Student: How can a small protein grip a surface that mixes oily side chains, arginines and exposed backbone? The target is a rosid Fe2OG dioxygenase domain-containing protein.

Target: MLLLVAALHELDPLYKEFTYSSKISSLILSLGYRRPVIMQSMYIFKQPGIGGEVVPHQDNSFVYTDPTSCTGLWMALEDSTTVNGCLWAIPGSHKNGLVRRFIRGEKGVTFDRPSPSYQQKDFVPIEMKAGSIIAIHGDLIHQSFENLSSKSSHAYSLHVVQTDGCKWAQDNWIQREKMPEPHFVLP

Starting minibinder: MIKLIEIIDEDPEIFIFKDDDGTEYFIFAPSGAIFPDKDDLTIEKLKELKDEFIKVYKKYKKR

The two are predicted to dock like this:
Amino acid sequence: MLLLVAALHELDPLYKEFTYSSKISSLILSLGYRRPVIMQSMYIFKQPGIGGEVVPHQDNSFVYTDPTSCTGLWMALEDSTTVNGCLWAIPGSHKNGLVRRFIRGEKGVTFDRPSPSYQQKDFVPIEMKAGSIIAIHGDLIHQSFENLSSKSSHAYSLHVVQTDGCKWAQDNWIQREKMPEPHFVLP
Amino acid sequence: MIKLIEIIDEDPEIFIFKDDDGTEYFIFAPSGAIFPDKDDLTIEKLKELKDEFIKVYKKYKKR
């Protein structure tokens, strides 16, 4: 079974060192961020025969600022293939914008719109070598399947938002008393 | 002690658990991804949430 969202980048020295490395910083800078904040990190275990599908979604539906600014950085810790639960995405789907948000209202949390239907034929697999990183636009429609191989598949992901000209939305289903410290700040 | 307090029966299905201190945990199905509303999640709590989610999810899928 899969799992796991934690502030691993703040709790574990090795993950903190990697997350704040010059390579990750350069990648975030190249994406045009001026004051990026890492809102979440996720260690993803896909054990053989365990851990169900991550259904089609957009990251800006769950990790959102106004205006939206989320980029997911997904890092393969082992070779990622169609057999062991690699990412799949609809190419160019980010250009159609955000379709819904998971919001906190007065009566609790809800999606503000129902899920669209997606056709599997529109998805393409994103196979990756161990050590590779992919940047996922916050409006890109993507998914992954369970691991059907006999080997574990591990990944590490980060969700980055901008705080220069973007604000954590008040109706966000996750509310923090204080935003995390920015990864870096450009003048 | 964590307790299931709500299921958002949509796509994805989302299971909301609450601890005695009021902390909410959102578990996205079927992946099992766990999102706390606080950033102090321990490995012990993760194991407890995983075990409870598996029990609830198996029962939920049977209906």
């Amino acid at each position: 079974m899969l799992l796991l969202v934690a502030a691993l980048h703040e709790l574990d020295p090795l993950y903190k060192e990697f997350t704040y490395s010059s390579k990750i910083s350069s990648l975030i800078l190249s994406l045009g961020y001026r004051r990026p904040v890492i809102m979440q990190s996720m260690y993803i275990f896909k054990q053989p025969g365990i851990g169900g599908e991550v259904v089609p979604h957009q990251d800006n539906s769950f990790v959102y600022t106004d205006p939206t600014s989320c980029t997911g950085l997904w890092m393969a810790l082992e070779d990622s293939t169609t057999v062991n639960g690699c990412l799949w995405a609809i190419p160019g789907s980010h250009k159609n914008g955000l379709v819904r948000r998971f919001i906190r209202g007065e009566k609790g949390v809800t999606f503000d719109r129902p899920s669209p239907s997606y056709q599997q034929k529109d998805f393409v697999p994103i196979e990756m070598k161990a050590g590779s990183i992919i940047a996922i636009h916050g409006d890109l429609i993507h998914q992954s399947f369970e691991n059907l191989s006999s080997k574990s598949s591990h990944a590490y992901s980060l969700h980055v938002v901008q705080t220069d000209g973007c604000k954590w939305a008040q109706d966000n289903w996750i509310q923090r008393e204080k935003m995390p410290e920015p990864h870096f700040v450009l003048p | 002690m964590i307790k299931l307090i709500e299921i958002i029966d949509e796509d994805p299905e989302i299971f909301i658990f609450k601890d005695d201190d009021g902390t909410e945990y959102f578990i996205f199905a079927p992946s099992g991804a766990i999102f706390p509303d606080k950033d102090d999640l321990t490995i012990e709590k993760l194991k407890e949430l995983k075990d409870e989610f598996i029990k609830v999810y198996k029962k939920y899928k049977k209906r």

Tutor: It has to repay the cost of displacing water from each. Every structure and outcome here is computed, with no experimental confirmation.

Student: Binder I8 rests against target V109. Should the I8D mutant bind worse than the start?

Tutor: Yes, it is predicted to bind far worse, so the start stays. No reliable bound arrangement emerges, perhaps because burying a charge against valine is costly.

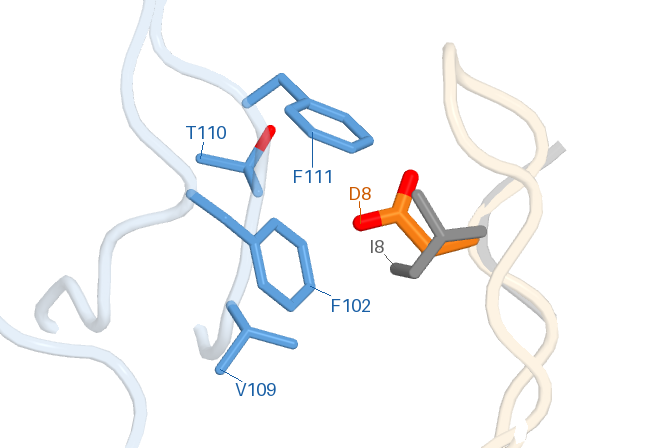
I8D overlaid on the earlier pose near target F102, V109 and F111, with the old side chain gray, the new orange and target residues blue. Each close-up shows one of several predicted models, with close polar atoms joined by dashes; the text follows the consensus of the predictions, so the two can differ.

Student: Next come D11Q, P30Q and A33F. Binder D11 and P30 make backbone hydrogen bonds to target R100 and G52 respectively, while A33 grazes target L2 to L4. Is affinity gained or lost?

Tutor: Predicted affinity rises, and all three carry forward. Q11 keeps its bond, Q30 bonds to target E53's backbone, and F33 reaches target L4, M42, I44 and V54. Filling that oily patch plausibly helps, though no edit is isolated.

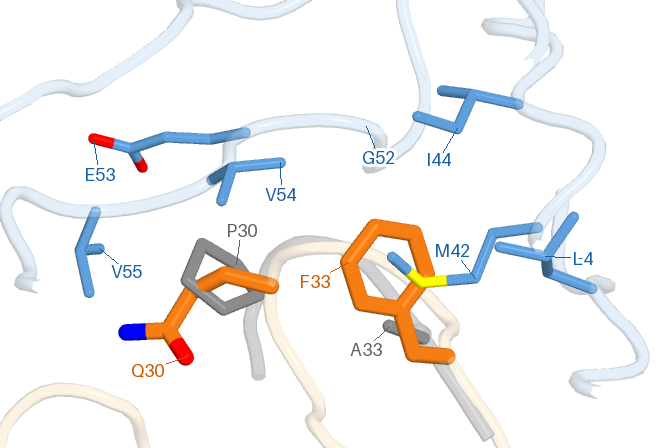
P30Q and A33F among target M42, I44, E53 and V54.

Student: Binder F26 lies against target F102, V109 and W173. Would F26Y compromise the hold?

Tutor: Yes, the modelled hold weakens. Tyrosine keeps those neighbors and hydrogen-bonds to target R104, but binder I16 loses target V109. The bond may not repay partly burying a hydroxyl.

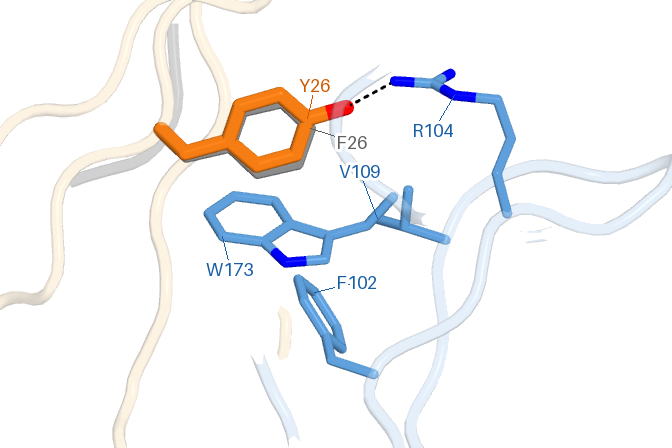
F26Y beside target F102, R104, V109 and W173.

Student: Binder loop residue E10 touches target F111 and bonds to the backbone of target S115. Should E10D bind worse than the best design so far?

Tutor: No, it is predicted to bind better and is kept. D10 retains both contacts and adds a salt bridge to target R100, suggesting the shorter chain positions its charge better.

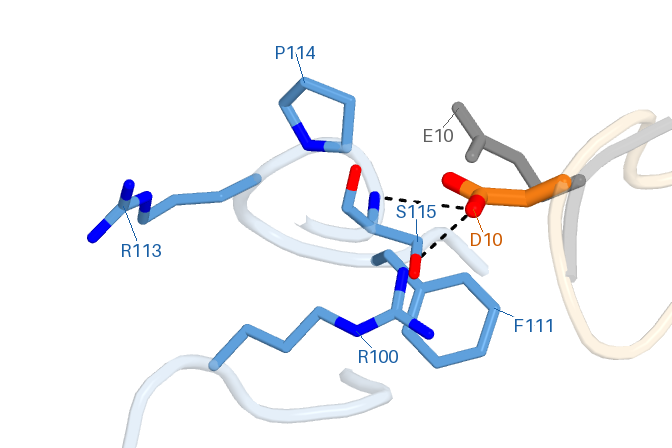
E10D near target R100, F111 and S115.

Student: On the binder's first strand, E6 skims target V109, and I8 now meets target F102 and F111. Does E6Q with I8V gain or lose affinity?

Tutor: It gains predicted affinity, and both stay. Q6 hydrogen-bonds to target V109's backbone, while V8 nestles among target F102, V109 and F111. Either could be responsible.

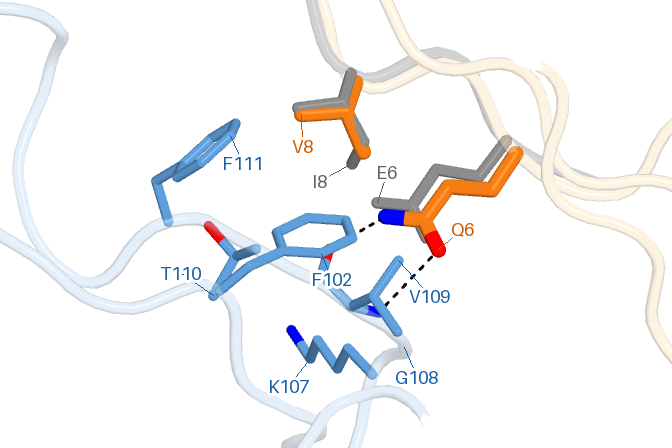
E6Q and I8V beside target F102, V109 and F111.

Student: Binder G32 pairs with target L3's backbone, and F33 contacts target L3, V5, M42, I44 and V54. Would G32K with F33I loosen the hold?

Tutor: Unlikely; the computed hold is about the same, and neither is adopted. K32 trades the pairing for contact with target M1, and I33 keeps only target M42. The contacts don't explain this tolerance.

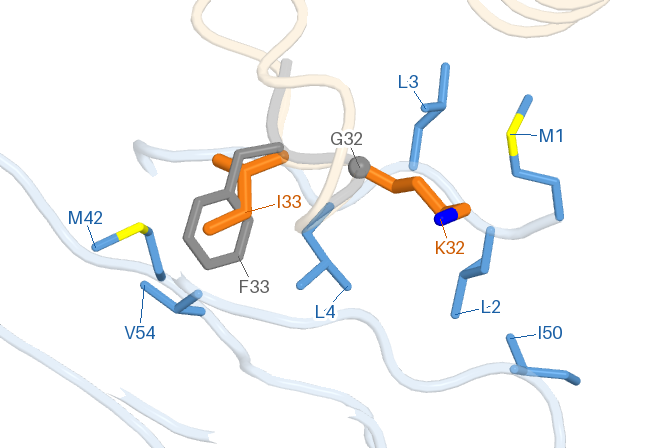
G32K and F33I near target M1, L3 and M42.

Student: Binder S31 pairs with target E53's backbone and touches target V54, beside F33's patch. Should S31V with F33W bind worse?

Tutor: Yes, far worse by prediction. V31 lacks the backbone bond, W33 loses target L3 and I44, and binder Q30 loses its packing. The added bulk may displace the loop.

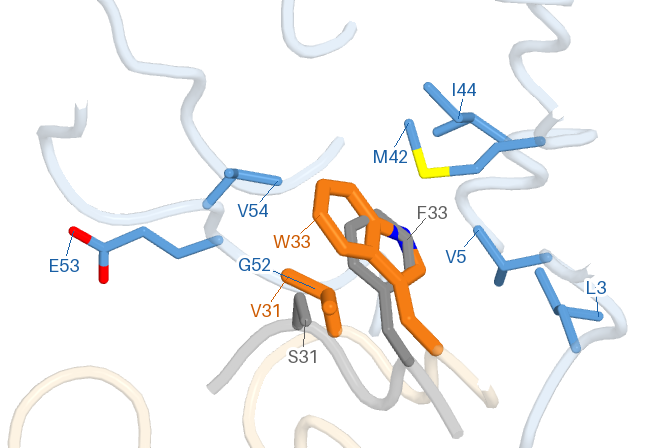
S31V and F33W among target M42, E53 and V54.

Student: Binder P12 touches target V55, F62 and F111; F35 touches target V5, Q40 and W173; D39 has no steady partner. Do P12L, F35S and D39M raise or lower affinity?

Tutor: They sharply lower predicted affinity, leaving no dependable pose. Losing proline's rigidity or the aromatic ring could each matter.

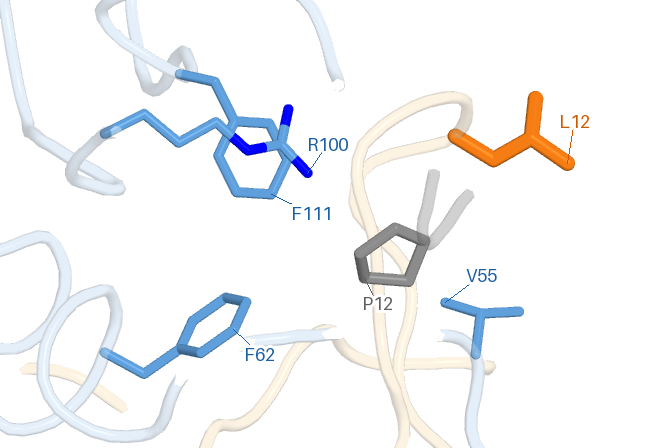
P12L overlaid on the earlier pose near target V55, F62 and F111.

Student: Binder Q30 and S31 both bond to target E53's backbone. Would Q30Y with S31Y compromise the hold?

Tutor: Yes, the expected loss is large. The tyrosines touch target G52 and V54, but both bonds vanish, and binder V8 and P12 lose target F111. Two rings in this loop may shift the whole binder.

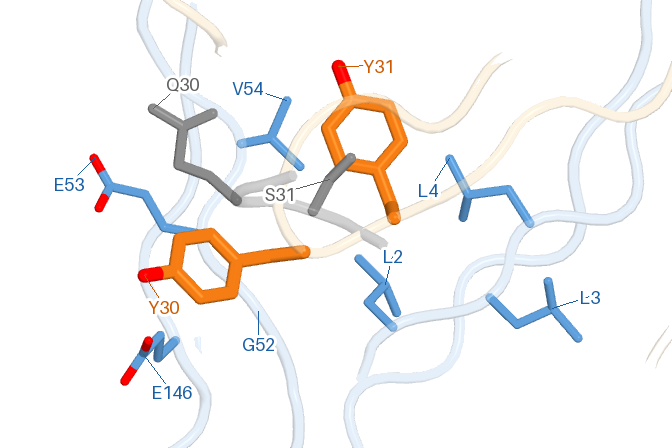
Q30Y and S31Y beside target G52, E53 and V54.

Student: Consider F26K, S31R and L46T. F26 sits by target F102 and W173, S31 by target E53, and helical L46 brushes target L2 and L4. Should this mutant bind worse?

Tutor: Yes, predicted binding is far worse, with no trustworthy placement. Charge in F26's oily surroundings or crowding at 31 could explain it.

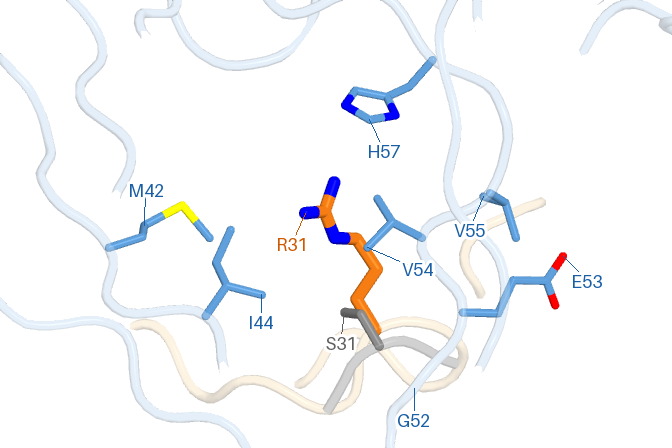
S31R overlaid on the earlier pose near target E53, V54 and V55.

Student: Binder A29 hardly reaches target M1, while S31 holds target E53 and V54. Does A29L with S31N gain or lose affinity?

Tutor: It loses much of its predicted affinity. L29 finds no stable partner, and binder P12 loses target F62, yet N31 keeps serine's contacts and adds a bond to target V55's backbone. That leaves so large a drop unexplained.

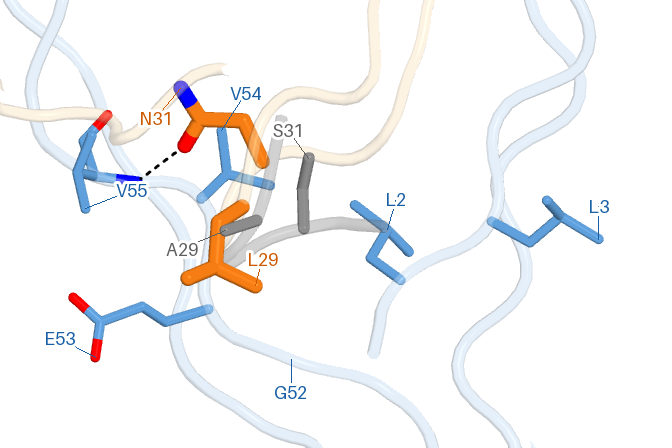
A29L and S31N near target E53, V54 and V55.

Student: Binder I16 leans on target V109, and F33 fills the patch around target M42. Would I16E with F33W weaken the hold?

Tutor: Yes, the modelled hold is weaker. W33 keeps phenylalanine's partners, but E16 scarcely reaches target V109, and binder F26 and S31 lose some packing. Glutamate probably suits valine poorly, though tryptophan may contribute.

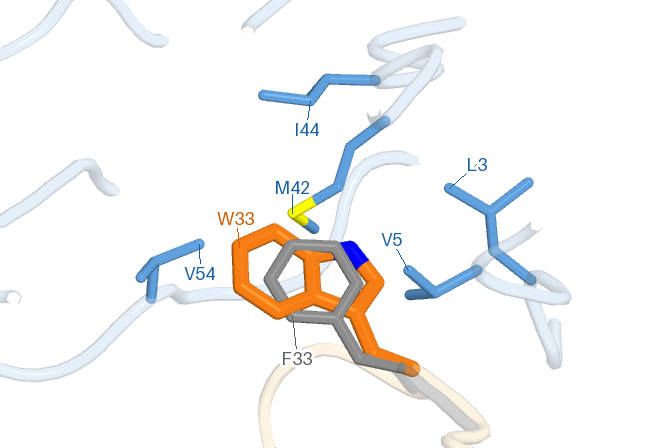
F33W among target L3, V5, M42, I44 and V54.

Student: Binder I34, on the fourth strand, touches target L2. Should I34A bind worse?

Tutor: Yes, it is expected to. Alanine only grazes target V5. New contacts elsewhere, including a salt bridge from binder D37 to target R104, apparently cannot replace the lost nonpolar packing.

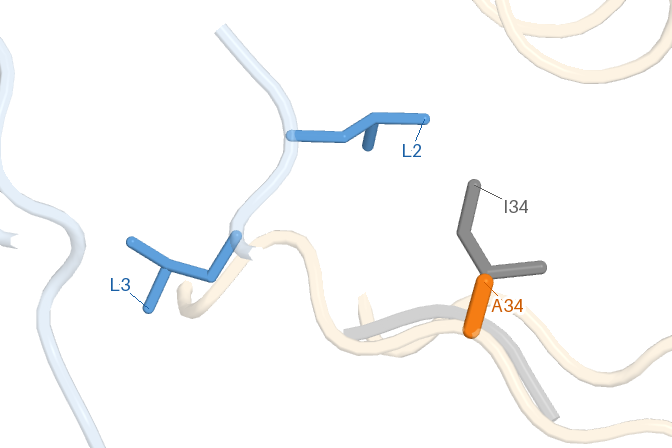
I34A beside target L2 and L3.

Student: Binder D10 bridges to target R100, and I14 meets target F102 and F111. Does D10H with I14V gain or lose affinity?

Tutor: It loses predicted affinity. H10 merely brushes target F111, without aspartate's polar bonds, and V14 keeps only target F102. Lost charge and shorter reach may both count.

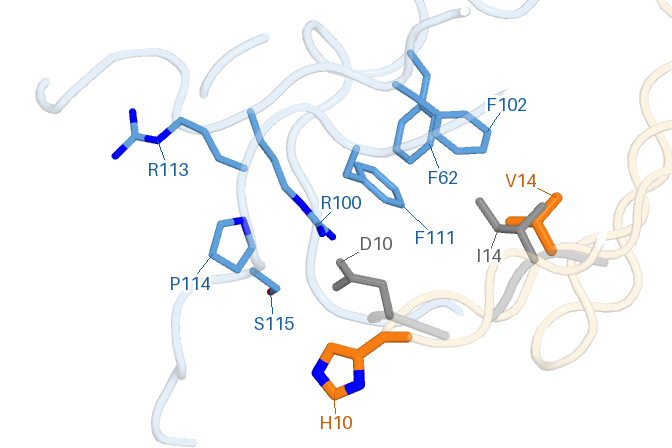
D10H and I14V near target R100, F102 and F111.

Student: Would F26N, removing the ring against target F102, V109 and W173, compromise the hold?

Tutor: Yes, the computed hold slackens. N26 retains only target W173. Together with tyrosine and lysine, this suggests the position prefers a large, wholly nonpolar side chain.

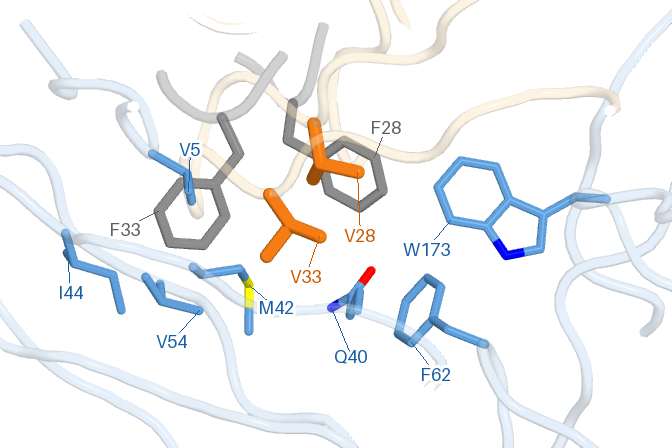
F26N beside target F102, V109 and W173.

Student: Binder D10 engages target R100, F111 and S115. Should D10L bind worse than the best design so far?

Tutor: Yes, it is predicted to. Leucine touches target F111, and its backbone bonds to target R100, but the salt bridge and the bond to target S115 disappear. The carboxylate seems to matter.

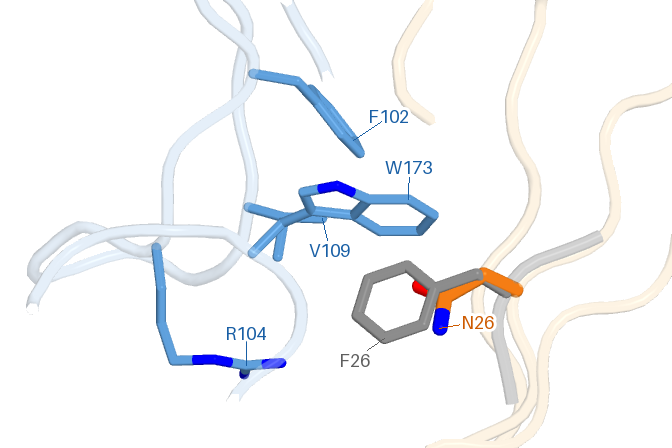

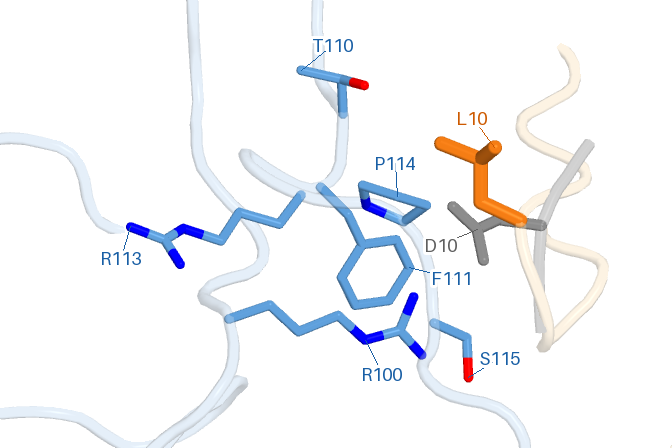

D10L near target R100, F111 and S115.

Student: Which design is best overall?

Tutor: The one carrying E6Q, I8V, E10D, D11Q, P30Q and A33F. It is predicted to bind far better than the start, with a confidently modelled interface.

Final design: MIKLIQIVDDQPEIFIFKDDDGTEYFIFAQSGFIFPDKDDLTIEKLKELKDEFIKVYKKYKKR

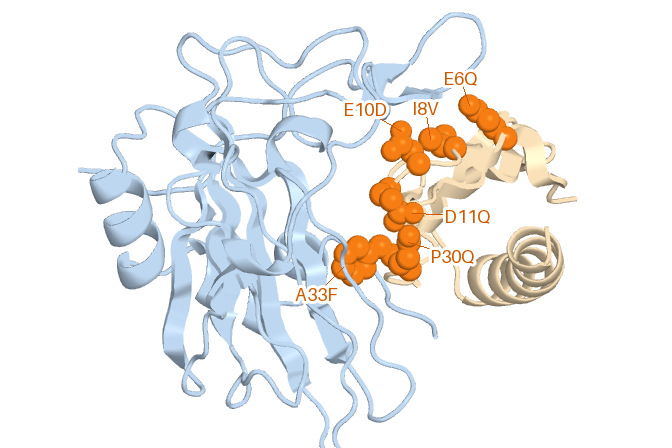
The final complex, with target pale blue, binder pale orange and changed side chains as orange spheres.

Student: What does this target want from a binder?

Tutor: The predictions favor nonpolar packing edged with hydrogen bonds. Binder V8, I14, I16 and F26 cover the target strand surface formed by F102, V109 and F111. Binder P12, F28 and F35 extend that cover toward target F62 and W173, although their edits are never isolated. Binder F33 and I34 supply oily side chains for target M42 and the target's N-terminus, with isoleucine at 33 tolerated alongside G32K.

Around the edge, they favor aspartate at binder position 10 facing target R100, and designs in which binder Q6 bonds to target V109's backbone and binder Q30 and S31 to target E53's. They argue against charge at binder positions 8 and 16, polarity at 26 and trimming 34. Every mutant with a larger residue at 31 or tryptophan at 33 also fares worse, though those edits, like the one at 16, always come with others.